# Reshaping a nanobody against a DUF1699 family protein

Our target was a DUF1699 family protein, possibly a single domain of it. The site was a largely helical surface, with hydrophobic side chains flanked by polar ones.

Target sequence: MKLRVVSSKKEIPELNPNERIVHLAFRASNVDFLTLMKRCPRLRAIQVPPSYRRTISQAIQVFLDMQGISLLEGDVWGHRKDIDEYYVVSEETIGEIEAMISRGATAEEAAEEITKRTRLAPDLIRYIARSKISA

Starting nanobody: DVQLVESGGGLVQAGGSLRLSCAASGFDFSDSVLYWGRQAPGKGREWVSGISALIPLYAYAKSVKGRFTISRDNAKNTLYLQMNNLKPEDTALYYCARAGLDSNSGFYWGQGTQVTVSS

Predicted starting complex, target first:
Amino acid sequence: MKLRVVSSKKEIPELNPNERIVHLAFRASNVDFLTLMKRCPRLRAIQVPPSYRRTISQAIQVFLDMQGISLLEGDVWGHRKDIDEYYVVSEETIGEIEAMISRGATAEEAAEEITKRTRLAPDLIRYIARSKISA
Amino acid sequence: DVQLVESGGGLVQAGGSLRLSCAASGFDFSDSVLYWGRQAPGKGREWVSGISALIPLYAYAKSVKGRFTISRDNAKNTLYLQMNNLKPEDTALYYCARAGLDSNSGFYWGQGTQVTVSS
């Protein structure tokens, strides 16, 4: 699984329209969020750093929720955008989360366990876990 | 001074249609993200639909998707909700709402218009 890392509003019009998960590495305005949703109609989740999460307007938060787009809080530790535009979650880590869910673990239990061994944000782990429950 | 005045509610049989209007003043309508919410008796308020500013995006609650259509007329400063295939569970007081002027503001709500759907 991978997150497209977006570092500026100028990137949004050039995104692949099939992106499902985006990480915003800049403080997006209301217009930026709307532009992103229009550009990427398959979008399922947006991850933002904790400091930016608190500044997202209520208007945008309600709009995202009604569109079924999850708003995740987290950072992309160790990501080098000059090397790769994507932040990658390994298939090994996905497999560990799937195995926990198959054995009856909750999304919160998976987040608590996987966060001990990875740099993944807890919200991202919970998102992955919940997508495996409903799949 | 922000004003939102809803109209077009009434009594309708299940399967019927109504069109709600929200006349707005006191703010930049064309730059606003606007919403319809509703409150059924004994329930909390819930979001029904939203419409973006500047970029044509629409949002609908799962329970109304495919039956309700939100629209706006920026020349008339008016928000609309076309409600088709009405069901008794759609009975509620319907409010239009505007997001606050900045990222941390709450919503400004109108007085509401009653919609009653008989079976």

The structures and binding effects here were model predictions, and none was measured experimentally. Numbering runs sequentially along each chain, without an antibody scheme.

At the outset, the binder's CDR1 and framework W47 lay against target V62, F63 and M66. CDR2 reached from target L34 to Q67, and CDR3 sat near target Q58. Each trial modified the template, meaning the best design so far.

## 1. A59M

Bearing the A59M substitution, the binder was predicted to bind less strongly. This CDR2 alanine had rested against target F63 and M66. Methionine also reached M37 and Q67, but other binder contacts slipped, including Y35 against target M66 and the backbone hydrogen bond from Y58 to target Q67. The longer side chain may have crowded the interface.

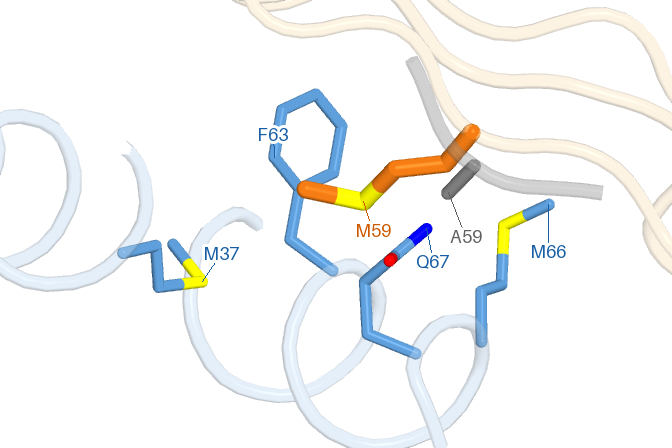
A59M beside target M37, F63, M66 and Q67, with the old side chain gray, the new one orange and target residues blue. Throughout, dashed lines are the polar contacts of just the one model drawn; the text counts only contacts that most of the models share.

## 2. Y58T

With Y58T, affinity was expected to stay put. Threonine only grazed target F63 and Q67, and this CDR2 position lost its backbone hydrogen bond to Q67. Apparently that bond alone mattered little.

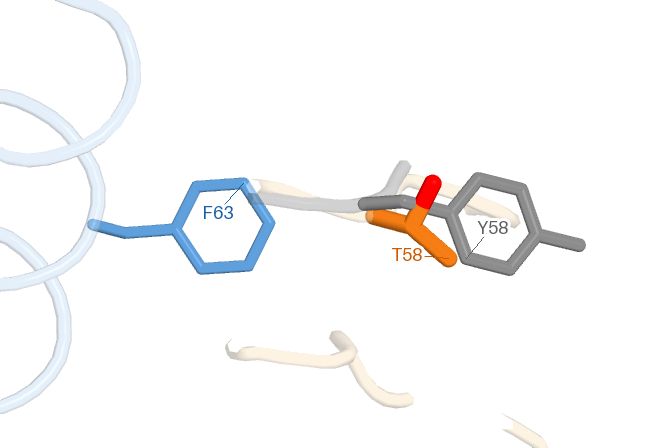
Y58T beside target F63.

## 3. S105R

S105R brought no appreciable change in predicted binding. Both side chains merely brushed target Q58 from CDR3, so the added positive charge seemingly found no partner.

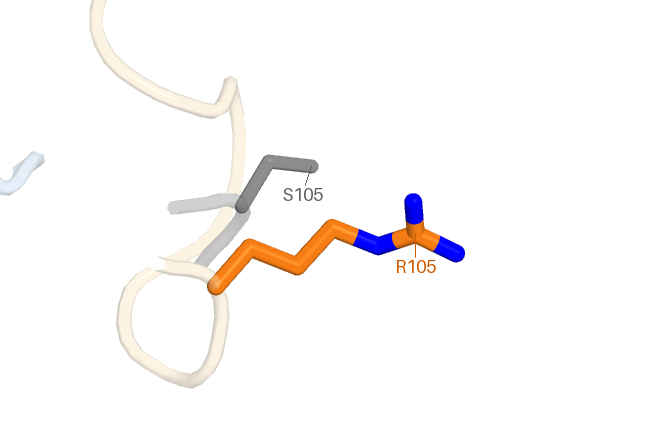
S105R, with no target residue near enough to draw.

## 4. S52V and A53P

Bearing S52V and A53P, the binder held the target with about the same modelled strength. In CDR2, valine kept serine's contacts with target L34 and F63, while proline, like alanine, hardly met L34. Binder V33 shifted from target F63 to target A59. The pair was set aside.

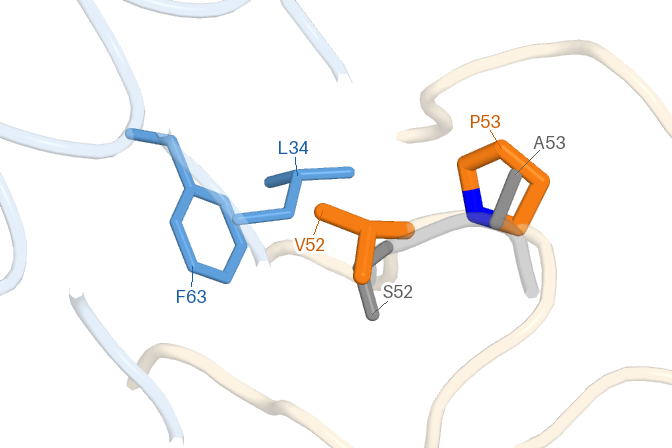
S52V and A53P beside target L34 and F63.

## 5. S52M and L57S

With S52M and L57S, affinity was expected to decrease. Binder L57 had spanned target L34, M37, K38 and F63, whereas serine only skimmed F63. Methionine at 52 kept target L34 but lost F63. Uncovering this hydrophobic patch probably hurt, though the substitutions' effects could not be separated.

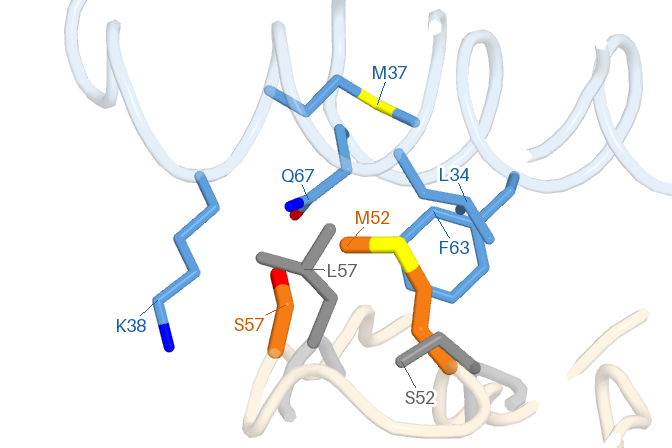
S52M and L57S among target L34, M37, K38, F63 and Q67.

## 6. S103T

S103T left computed binding about where it was. The CDR3 serine had touched target T55 and S57, while threonine kept only T55, suggesting some tolerance at this edge.

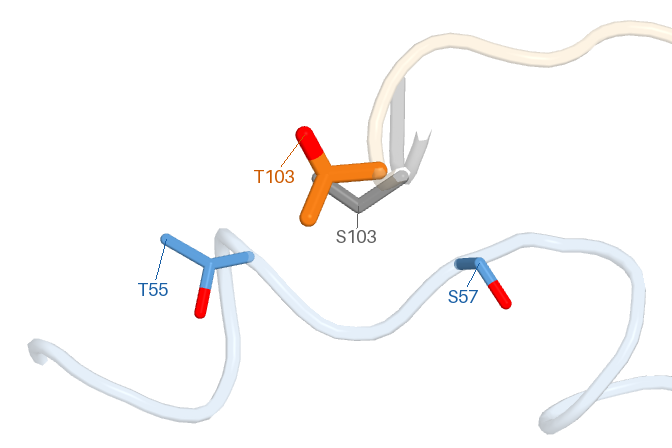
S103T beside target T55 and S57.

## 7. I55L and A59T

Carrying I55L and A59T in CDR2, the binder was predicted to bind about as strongly. Leucine kept target T35 but let go of L34 and K38. Threonine retained target F63 and M66, added Q67 and hydrogen-bonded to the M66 backbone. Gains and losses may have cancelled, and the starting design remained the template.

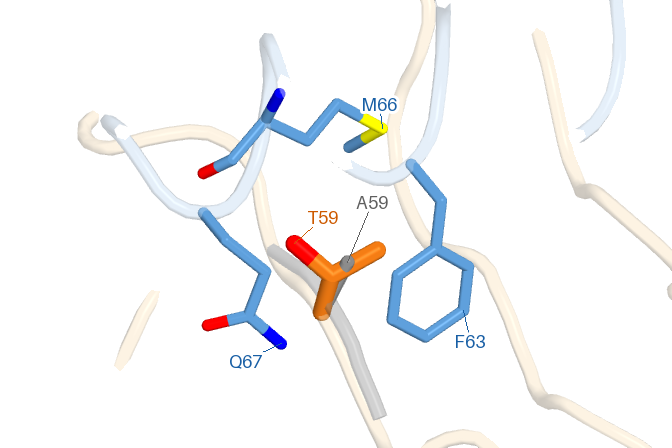
A59T beside target F63, M66 and Q67.

## 8. S52V

With S52V alone, affinity was expected to increase, and this became the template. Valine met the same target residues as serine, L34 and F63, but its nonpolar branches presumably suited them better than a hydroxyl.

Elsewhere, binder L101 gained target V31, and F107 replaced A99 against target A59, while CDR2 lost contacts with target T35 and K38. Looking back, A53P appeared to have masked the benefit in trial 4, for reasons the contacts left unclear.

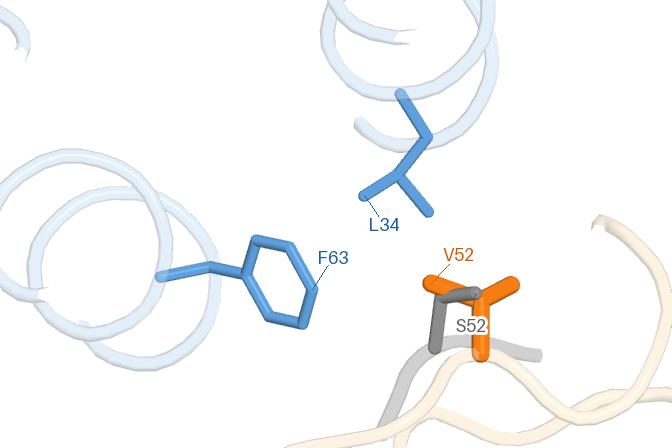
S52V beside target L34 and F63.

## 9. V33I and P56D

V33I with P56D made a better predicted binder, and both joined S52V in the template. In CDR1, isoleucine kept target F63 and extended to L34. In CDR2, proline's packing against target K38 gave way to a hydrogen bond from the aspartate's backbone. Binder Y35 also traded packing against target F63 for target A59.

Fuller hydrophobic coverage could have helped, as could the new bond, but neither substitution was tested alone.

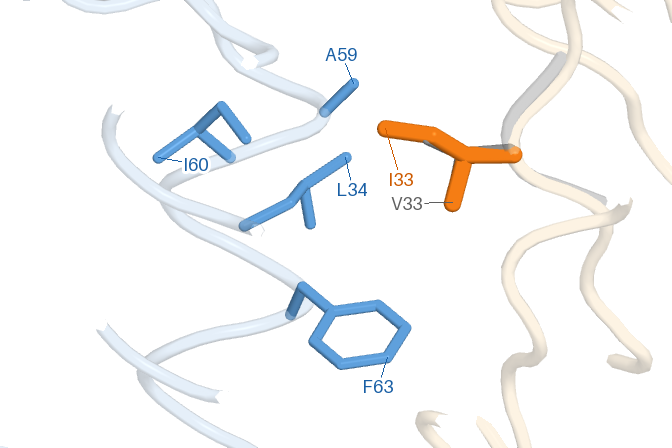
V33I among target L34, A59, I60 and F63.

## 10. Y58T and S103T

Bearing Y58T and S103T, the binder showed essentially unchanged modelled strength. Position 58 kept its backbone bond to target Q67, and position 103 went from brushing target N30 to bonding it through the backbone. Binder F107 lost target V62, perhaps offsetting that gain.

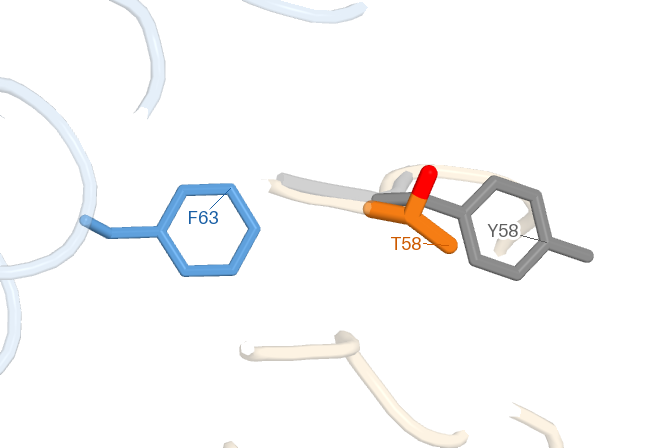
Y58T beside target F63.

## 11. I55L and Y58T

With I55L and Y58T, affinity was expected to hold steady. Binder I55 had only faint contact with target L34 and K38, so leucine probably sacrificed little by disengaging. Threonine preserved the backbone bond to target Q67, though binder F107 again lost target V62.

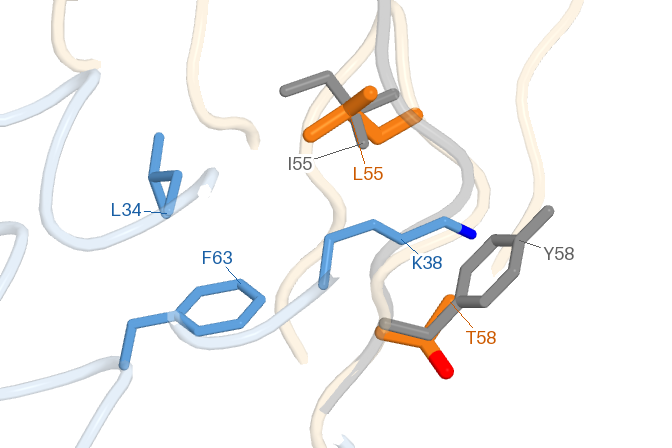
I55L and Y58T with target L34, K38 and F63.

## 12. Y58L and A59H

Y58L with A59H made a far worse predicted binder. Leucine lost the backbone bond to target Q67 and had no lasting contact. Histidine kept alanine's partners, target F63, M66 and Q67, and even hydrogen-bonded to Q67.

Remember that losing the bond from position 58 was tolerated in trial 2. That made bulk at binder position 59 a plausible cause, although leucine may have contributed.

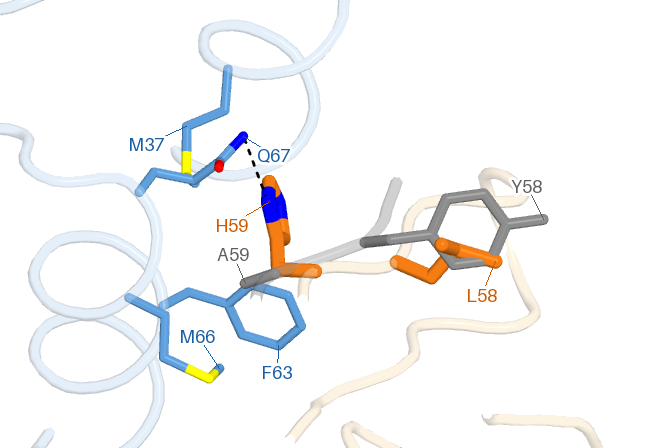
Y58L and A59H among target M37, F63, M66 and Q67.

## 13. F29L and I55L

Carrying F29L and I55L, the binder was computed to bind with similar strength. Position 29 in CDR1 had no stable target contact either way. This time L55 settled against target L34 and made a backbone bond to K38, and binder S103 bonded to target N30. The contacts did not explain why no gain followed.

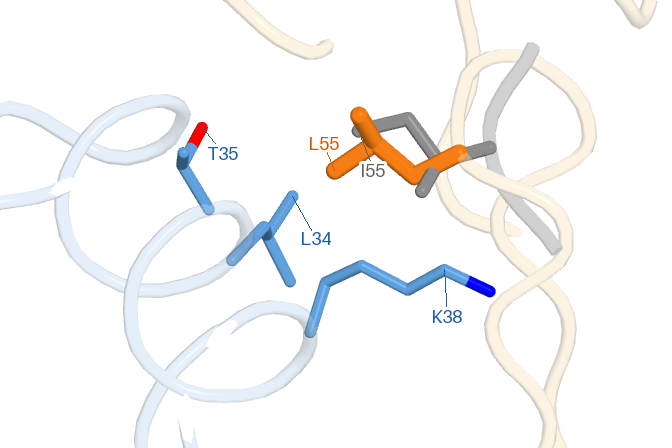
I55L beside target L34, T35 and K38.

## 14. Y58T

With Y58T alone on this template, affinity was expected to stay level. The hydrogen bond to target Q67 survived. Since it came from the backbone, the tyrosine ring seemed dispensable.

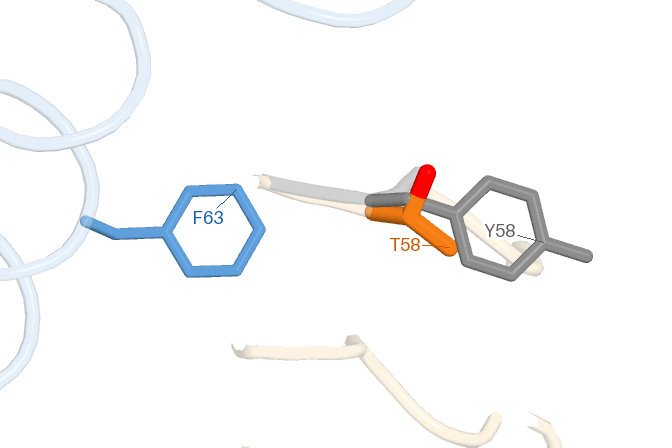
Y58T beside target F63.

## 15. I33L and A59Y

I33L with A59Y gave a far weaker binder in the model. Leucine kept target L34 and F63 and added target A59, while tyrosine retained target F63, M66 and Q67. But binder L57 came away from target L34 and M37. A large residue at binder position 59 may again have disturbed its neighbours, though I33L could share the blame.

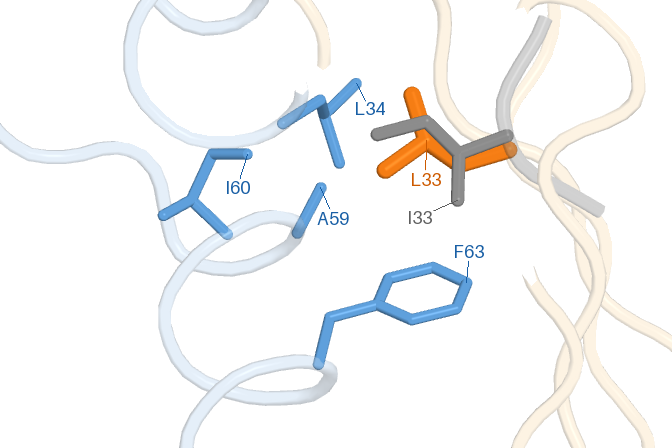
I33L among target L34, A59, I60 and F63.

## What the target wanted

The best design overall was the template from trial 9, carrying V33I, S52V and P56D. Its interface was predicted with confidence.

Final nanobody: DVQLVESGGGLVQAGGSLRLSCAASGFDFSDSILYWGRQAPGKGREWVSGIVALIDLYAYAKSVKGRFTISRDNAKNTLYLQMNNLKPEDTALYYCARAGLDSNSGFYWGQGTQVTVSS

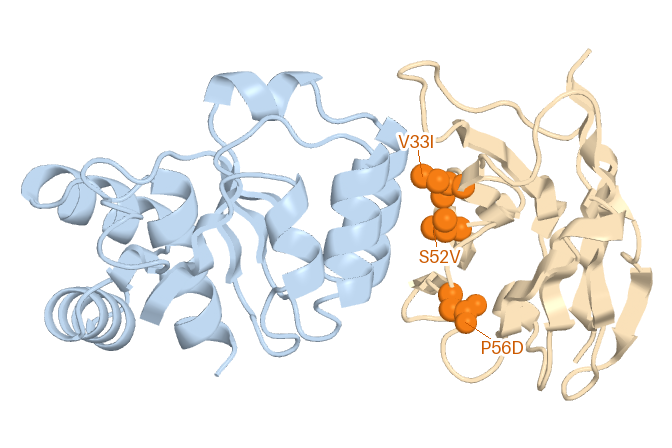
The final complex, with the target pale blue, the binder pale orange and the side chains changed from the start as orange spheres.

The predictions favored aliphatic side chains over target L34 and F63, supplied by binder I33, V52 and L57. The binder's aromatic Y35, W47 and F107, never varied, covered target V62 and its neighbours. Backbone hydrogen bonds joined binder D56, Y58 and L101 to target K38, Q67 and N30, respectively.

They also favored a small residue at binder position 59, facing target F63 and M66. Alanine or threonine was tolerated, while every design with methionine, histidine or tyrosine there fared worse. The things to avoid were bulk at that position and changes that stripped binder L57 from its hydrophobic patch, even when they offered extra contacts elsewhere.